# Minibinder variants against a Cupriavidus DUF2591 domain-containing protein

Target sequence: MKVSEIDGPLLDYWAAKAEWGDAKIVDGDVLGGAGSDWVGRPFSPTTLWAQAGPLIEKERIKLLPPEADRLVWLAEVGQAQGLDASPLVAAMRAFVAAKFGEEVPAE

Starting binder sequence: NRISDAEIEIILRALSRANEARAQELVASLKRNSGLSNEEIKAAFREYAERHSGRFPDSFERFVRLLDQ

Predicted starting complex, target first:
């Protein structure tokens, strides 16, 4: 699967794997990893700023708003990039791509 | 054209999931940032649809409707 094309719970799942090394989906909810503030709780950094913000700070994710020459959000982590209409989706794509590259296994 | 296939695809995918307020905001933001006329924007999205066998037809119709408001 191309990281540039995943969103929603699937992107949340790979963000959890990027952050904690493992991830679990229960009844459509991605759960926070062991030893985290979100352990056993729904983890949705693609939609919740409160969950994404600490990751953005820790990983130093760069966020650039839409402009005339790029009409969607751009996020960067090192050399990895993420694009989306949502800044959080863009950020999580960049984070996941920085960890795993441009493609991830279908799981 | 002035809007890439990747950008069009991202916007159409976002519209498939967006409530009405978010959809209006996405369209308004695109108009504002692109600096293009409504007809130029519609042409770009129509050409994308032609190049990609009408991919995202419901989102495309929604986009045109909101743009013409």
């Amino acid at each position: 699967m191309k990281v540039s094309e995943i969103d929603g719970p699937l992107l949340d799942y790979w963000a959890a794997k990027a952050e904690w090394g493992d991830a679990k989906i229960v009844d459509g909810d991605v759960l926070g990893g062991a030893g985290s503030d979100w352990v056993g709780r729904p983890f949705s950094p693609t939609t919740l700023w409160a969950q994404a913000g600490p990751l953005i700070e820790k990983e130093r994710i760069k966020l650039l708003p839409p402009e005339a020459d790029r009409l969607v959000w751009l996020a960067e982590v090192g050399q990895a990039q993420g694009l989306d209409a949502s800044p959080l989706v863009a950020a999580m794509r960049a984070f996941v791509a920085a960890k795993f590259g441009e493609e991830v296994p279908a799981e | 054209n002035r809007i890439s296939d990747a950008e069009i695809e991202i916007i159409l995918r976002a519209l498939s999931r967006a409530n009405e307020a978010r959809a209006q905001e996405l369209v308004a933001s695109l108009k504002r940032n692109s600096g293009l006329s409504n007809e130029e924007i519609k042409a770009a999205f129509r050409e994308y649809a032609e190049r990609h066998s009408g991919r995202f037809p419901d989102s495309f119709e929604r986009f045109v409707r909101l743009l013409d408001q």

All structures and changes in binding described here came from computation, and none was measured.

## Binder helices 1 and 2

The first variant combined I10→T and N33→Q and was expected to reduce affinity greatly relative to the starting design. In that design, I10 on helix 1 lay against target V72, L83, D84 and A85, while N33 on helix 2 met target P66. The variant could not be placed reliably on the target. Threonine offers less nonpolar surface than isoleucine, a plausible handicap beside valine and leucine, but glutamine may have contributed.

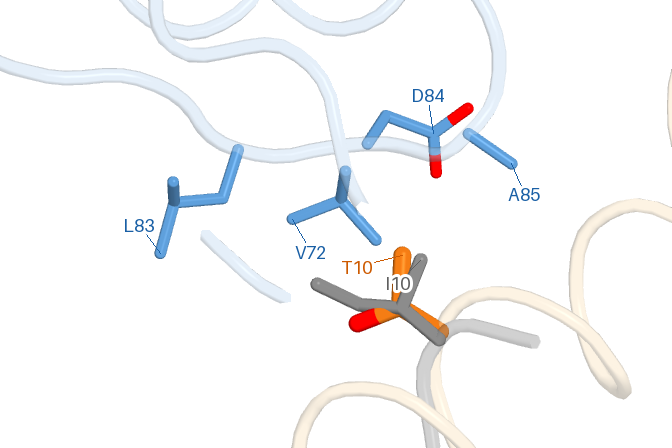
I10→T with target V72, L83, D84 and A85, showing the old side chain in gray, the new one in orange and target residues in blue. Only one of the repeated predictions is pictured each time, with dashes for its possible hydrogen bonds; the text follows the consensus of the predictions, so the two can differ.

E7→V, N33→W and S34→I together were also expected to reduce affinity sharply. Binder E7 had rested along target R70, L71 and V72 and hydrogen-bonded to the L71 backbone, and binder S34 had touched L71. No dependable complex emerged. A valine side chain cannot form hydrogen bonds, though the added bulk on helix 2 could equally have been responsible.

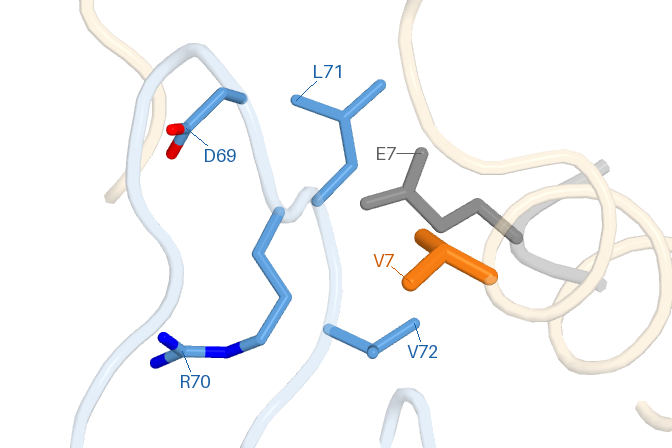
E7→V with target D69, R70, L71 and V72.

With I10→M, L26→M and S34→F, a large reduction in affinity was again expected. Binder L26, on helix 2, had only grazed target A85, and the variant's binding mode was uncertain. All the new side chains were hydrophobic, which suggested that nonpolar character was insufficient without a suitable shape. The starting design remained the incumbent, the best design so far.

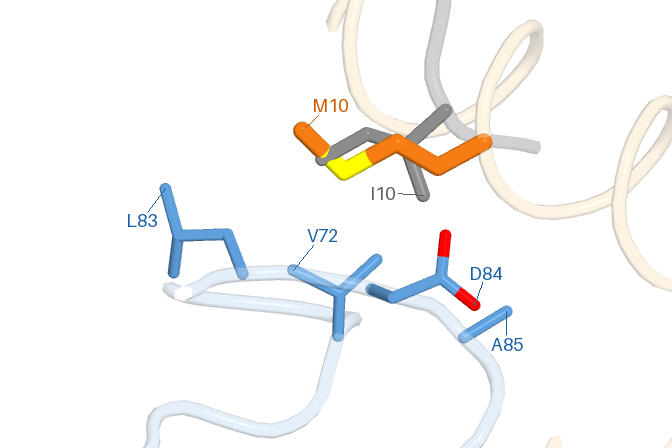
I10→M with target V72, L83, D84 and A85.

## Helix 1 and the target's N-terminal region

A6→R was expected to enhance affinity, and this variant became the incumbent. Alanine at this helix 1 position had made no lasting contact with the target, whereas the longer arginine hydrogen-bonded to the backbone of target S4. It also came close to target R93, a like charge, so the extra reach apparently outweighed any repulsion.

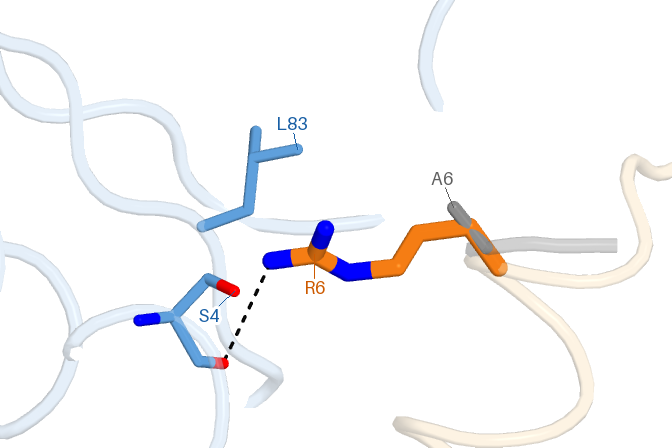
A6→R with target S4 and L83.

Adding I10→K and N33→H was expected to reduce affinity steeply, and neither was kept. The model gave no trustworthy arrangement of the two chains. Lysine put a charge where binder I10 had met target V72 and L83, which may have been costly even with target D84 nearby. Its effect could not be separated from that of histidine replacing the residue beside target P66.

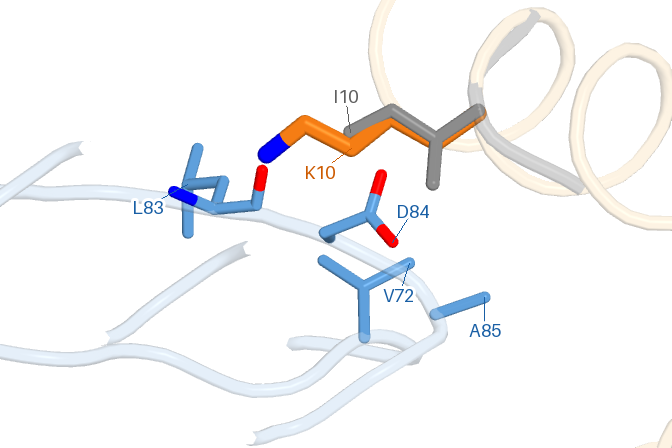
I10→K overlaid on the incumbent's pose, with target V72, L83, D84 and A85.

The combination of E7→D, R17→S and K31→R was expected to enhance affinity and became the new incumbent. Binder D7 kept glutamate's hydrogen bond to the target L71 backbone and lay against R70, L71 and V72, so the shorter acid evidently fitted this loop. S17, on helix 1, gave up arginine's salt bridge to target D7, and position 31 on helix 2 had no steady contact before or after.

Binder R6 also left target S4 and R93, and binder L30 loosened its contact with target L71. Relief of the repulsion from R93 may have helped, but no single substitution could be credited.

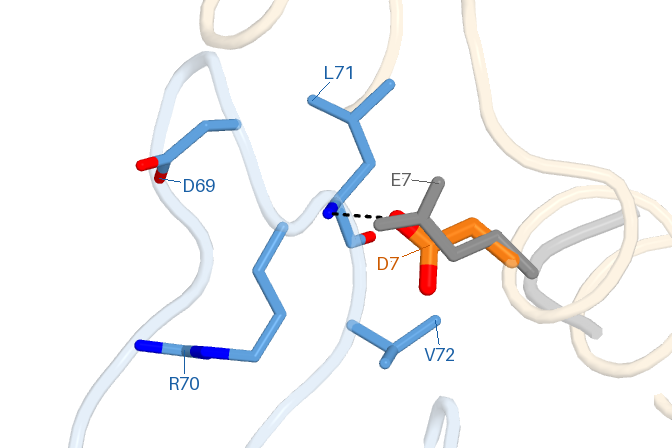
E7→D with target D69, R70, L71 and V72.

## Around target L71, L83 and A85

D7→W with R22→W was expected to reduce affinity severely. Both original binder residues had hydrogen-bonded to the target's backbone, D7 at L71 and R22, from helix 2, at A85. With the tryptophans in place, no reliable pose was found. Rigid rings may have been unable to reproduce those bonds or to fit the available space.

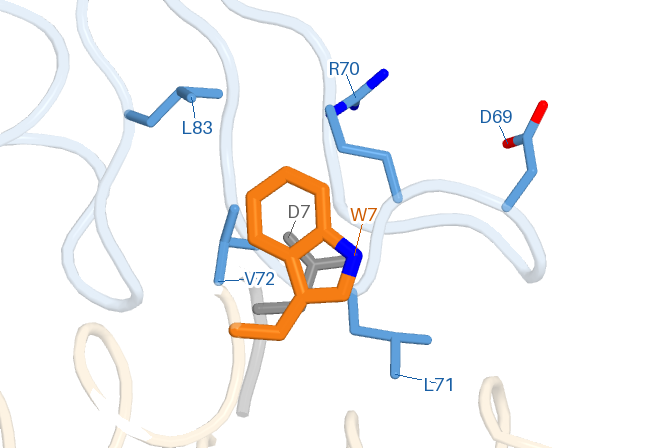
D7→W with target D69, R70, L71, V72 and L83.

L26→I was expected to leave affinity about the same and was not adopted. Isoleucine sat more fully against target A85 than leucine had, but binder I10 lost its own contact with A85. One nonpolar contact seemed to have been traded for another.

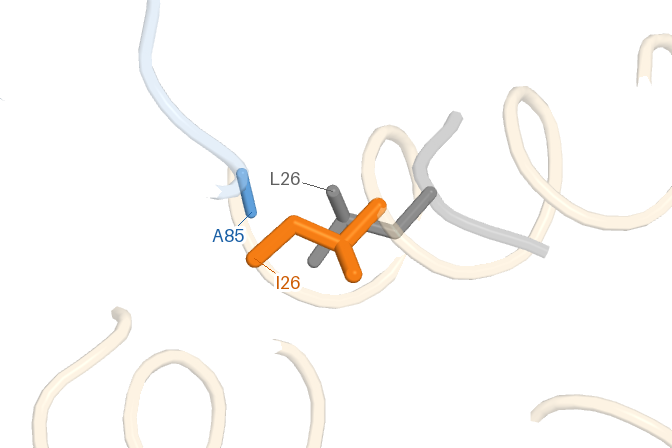
L26→I with target A85.

A variant carrying R6→M, R13→K and L30→F was expected to reduce affinity, so the incumbent stood. Binder R6 had by then settled against target L83, and methionine did the same. Position 13 on helix 1 had no persistent contact with either side chain, while F30 on helix 2 engaged target L71 more than leucine had. These contacts did not explain the decline.

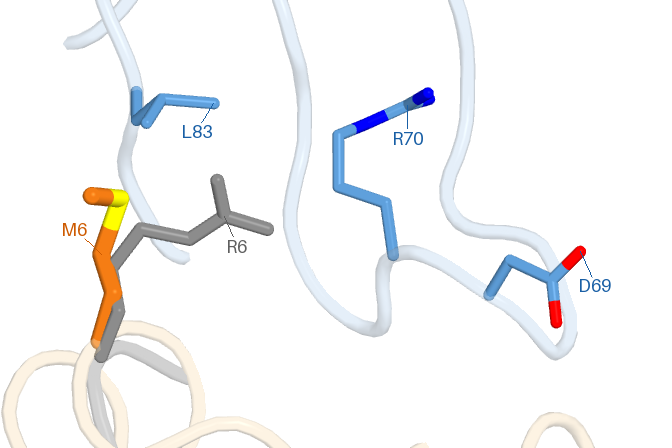
R6→M with target D69, R70 and L83.

## The target's P66 loop and the binder's periphery

On its own, N33→P was expected to reduce affinity greatly. Asparagine had touched target P66, and the proline variant had no well-defined position on the target. Proline lacks the backbone NH used in helical hydrogen bonding, so it probably distorted this part of helix 2.

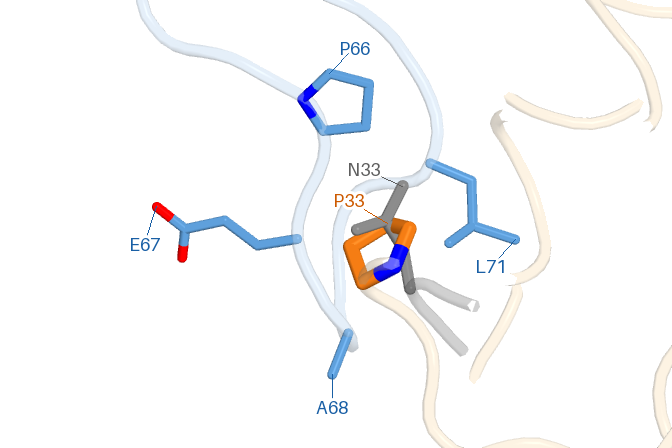
N33→P with target P66, E67, A68 and L71.

Affinity was also expected to fall far with R6→L, R22→N and N33→K. These replaced the binder residues that met target L83, the A85 backbone and P66, respectively, and the resulting complex was too uncertain to interpret. Asparagine may have been too short to preserve the bond made by R22, but the other substitutions were untested alone.

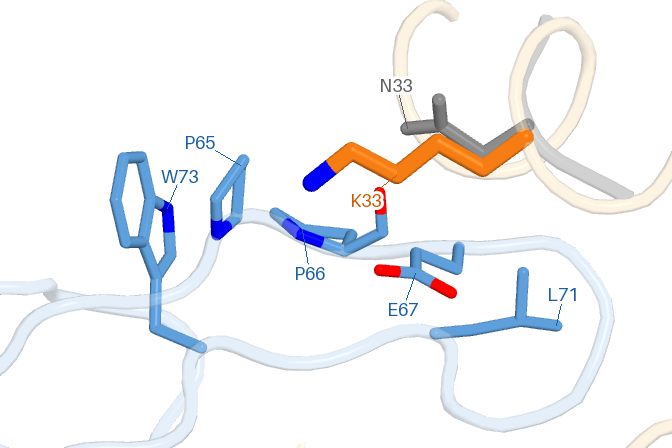
N33→K overlaid on the incumbent's pose, with target P65, P66, E67, L71 and W73.

R13→H and A14→I, neighbors on helix 1, were together expected to reduce affinity drastically. Binder R13 had lacked a steady contact, and A14 had just brushed target A85. The variant did not dock convincingly. One possibility was that branched isoleucine crowded a space that accommodated alanine's methyl group.

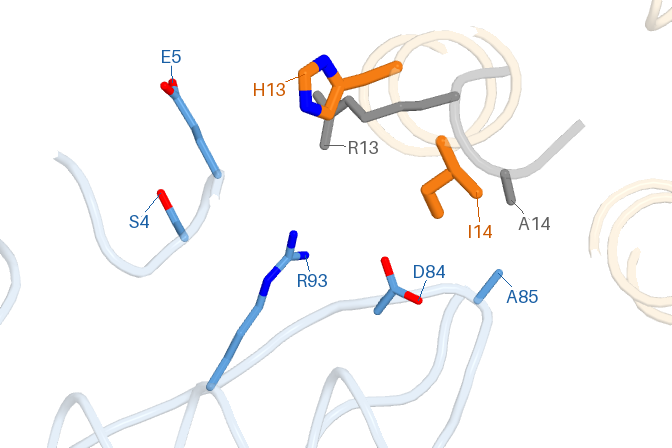
A14→I and R13→H with target S4, E5, D84, A85 and R93.

Little change in affinity was expected from R55→K, which was not carried forward. This binder loop position made no sustained contact with the target in either form, and the substitution preserved its positive charge.

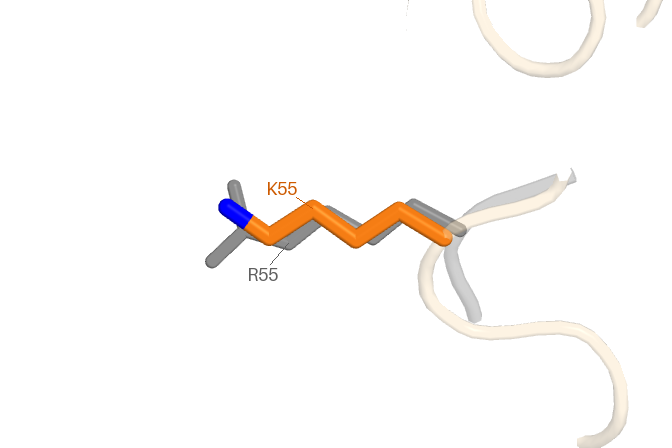
R55→K, with no target residue near enough to draw.

Pairing L30→V with N33→L was expected to enhance affinity, and the pair entered the incumbent. Binder L33 kept the contact with target P66 and extended it to E67. Leucine plausibly suited the proline ring and the nonpolar part of the glutamate, and it also favors helices more than asparagine does. Binder V30 only skimmed target L71, as L30 had, and binder S34 eased away from L71. The contacts pointed toward position 33, although neither substitution was tested separately.

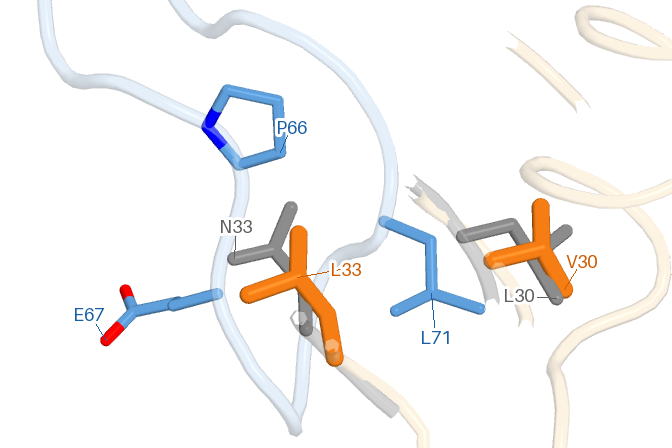
N33→L and L30→V with target P66, E67 and L71.

K42→E was expected to leave affinity essentially unchanged and was set aside. Neither side chain at this helix 3 position held a contact with the target, which probably explained why even a charge reversal mattered so little.

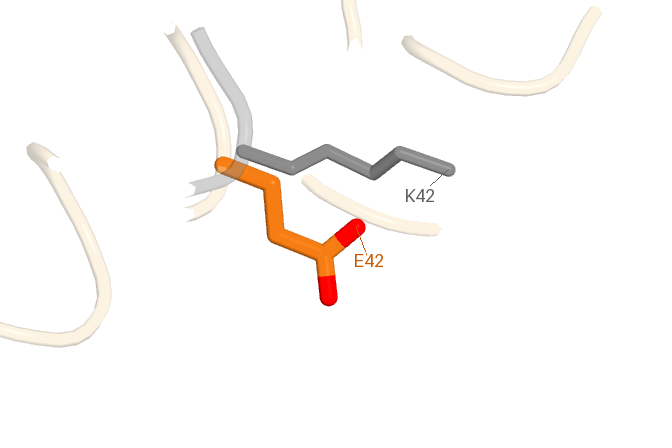
K42→E, with no target residue near enough to draw.

## From target P66 to D84

I3→F and S34→T together were expected to reduce affinity, and the incumbent was retained. In the binder's N-terminal loop, F3 lay against target L71 as isoleucine had. T34 made only glancing contact with target A68 and L71. Binder I11 gained a contact with L71 while binder D7 stopped resting against it, suggesting that the larger side chains had rearranged the fit around this leucine unfavorably.

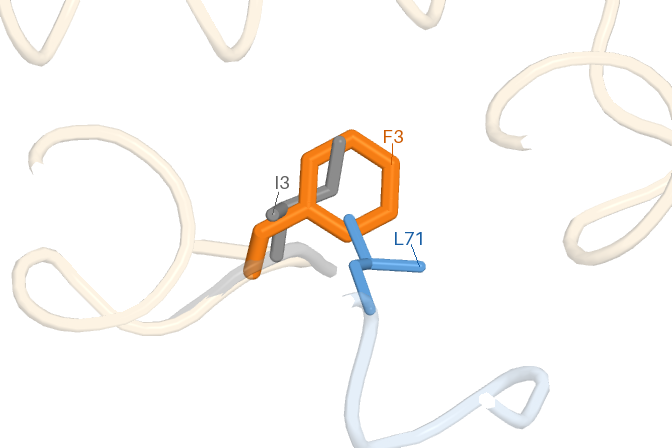
I3→F with target L71.

The single substitution L33→Y was expected to reduce affinity and was not kept. Tyrosine met target P66 and E67 just as leucine had, and binder S34 regained its contact with target L71. The contacts therefore gave no clear reason, though a large, flat ring with a polar tip may have matched this surface less well than leucine.

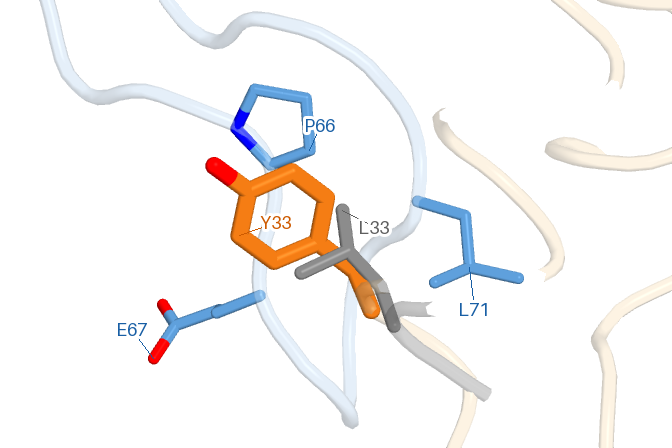
L33→Y with target P66, E67 and L71.

For I10→W alone, the expected reduction in affinity was large. Isoleucine had nestled among target V72, L83, D84 and A85, whereas the tryptophan variant yielded no credible complex. The indole was probably too bulky. Together with the earlier threonine, methionine and lysine variants, which carried other substitutions too, this suggested a site selective for both shape and nonpolar character.

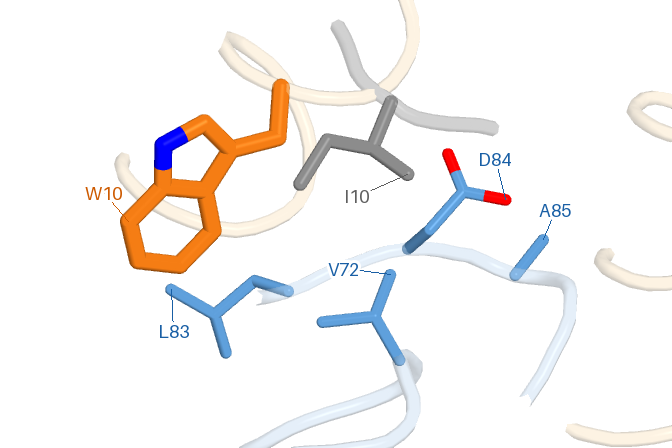
I10→W with target V72, L83, D84 and A85.

S16→R with S17→R, both on helix 1, was expected to keep affinity roughly level, and the incumbent stayed. Neither serine had held a target contact, and R16 made none. Binder R17 lay against target D7 and formed salt bridges with it and with target D84, while binder L26 closed in on target A85. However, binder D7 lost contact with target V72, and binder I10 with A85. These losses may have offset the salt bridges, which often contribute little when exposed to water.

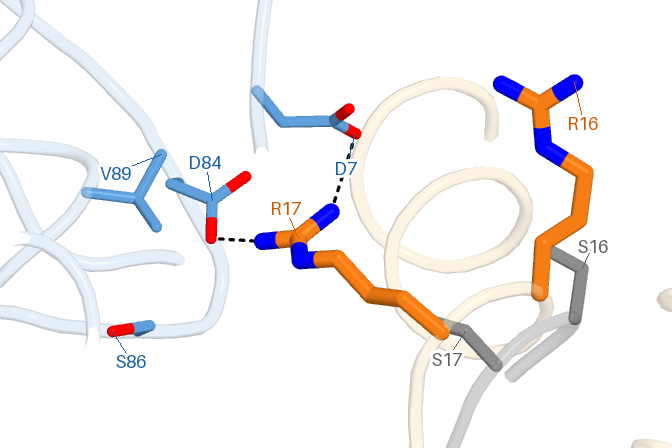
S17→R and S16→R with target D7, D84, S86 and V89.

## The resulting interface

The best design overall was the incumbent established by L30→V and N33→L, which also carried A6→R, E7→D, R17→S and K31→R. It was expected to enhance affinity greatly over the starting design, and its interface was modelled with confidence.

Final binder sequence: NRISDRDIEIILRALSSANEARAQELVASVRRLSGLSNEEIKAAFREYAERHSGRFPDSFERFVRLLDQ

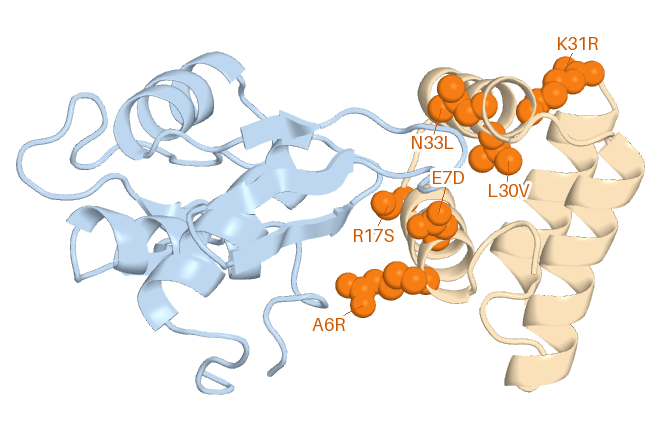
The final complex, with the target in pale blue, the binder in pale orange and side chains that differ from the start as orange spheres.

The predictions favored a binder that covered the target's P66–V72 loop and L83–A85 segment with moderately sized aliphatic side chains, supported by hydrogen bonds to the target's backbone. Binder position 10 appeared to need isoleucine against V72, L83, D84 and A85, since every variant replacing it fared far worse. At position 33, leucine against P66 and E67 was preferred to tyrosine, and the best design kept isoleucine at position 3 against L71.

Among polar positions, the predictions favored an acid at binder position 7, finally aspartate, bonded to the target L71 backbone, and arginine at 22, bonded to the A85 backbone. Both preferences rested on variants with several substitutions. Arginine at binder position 6 was favored over alanine in a direct comparison and ended up against target L83.

The clearest things to avoid were tryptophan at binder position 10 and proline at 33. Variants with added aromatic bulk at binder positions 3, 7, 22, 30 or 34 also ranked lower, though always alongside other changes. Salt bridges from binder position 17 appeared dispensable, and substitutions at 42 and 55, away from the target, brought no predicted benefit.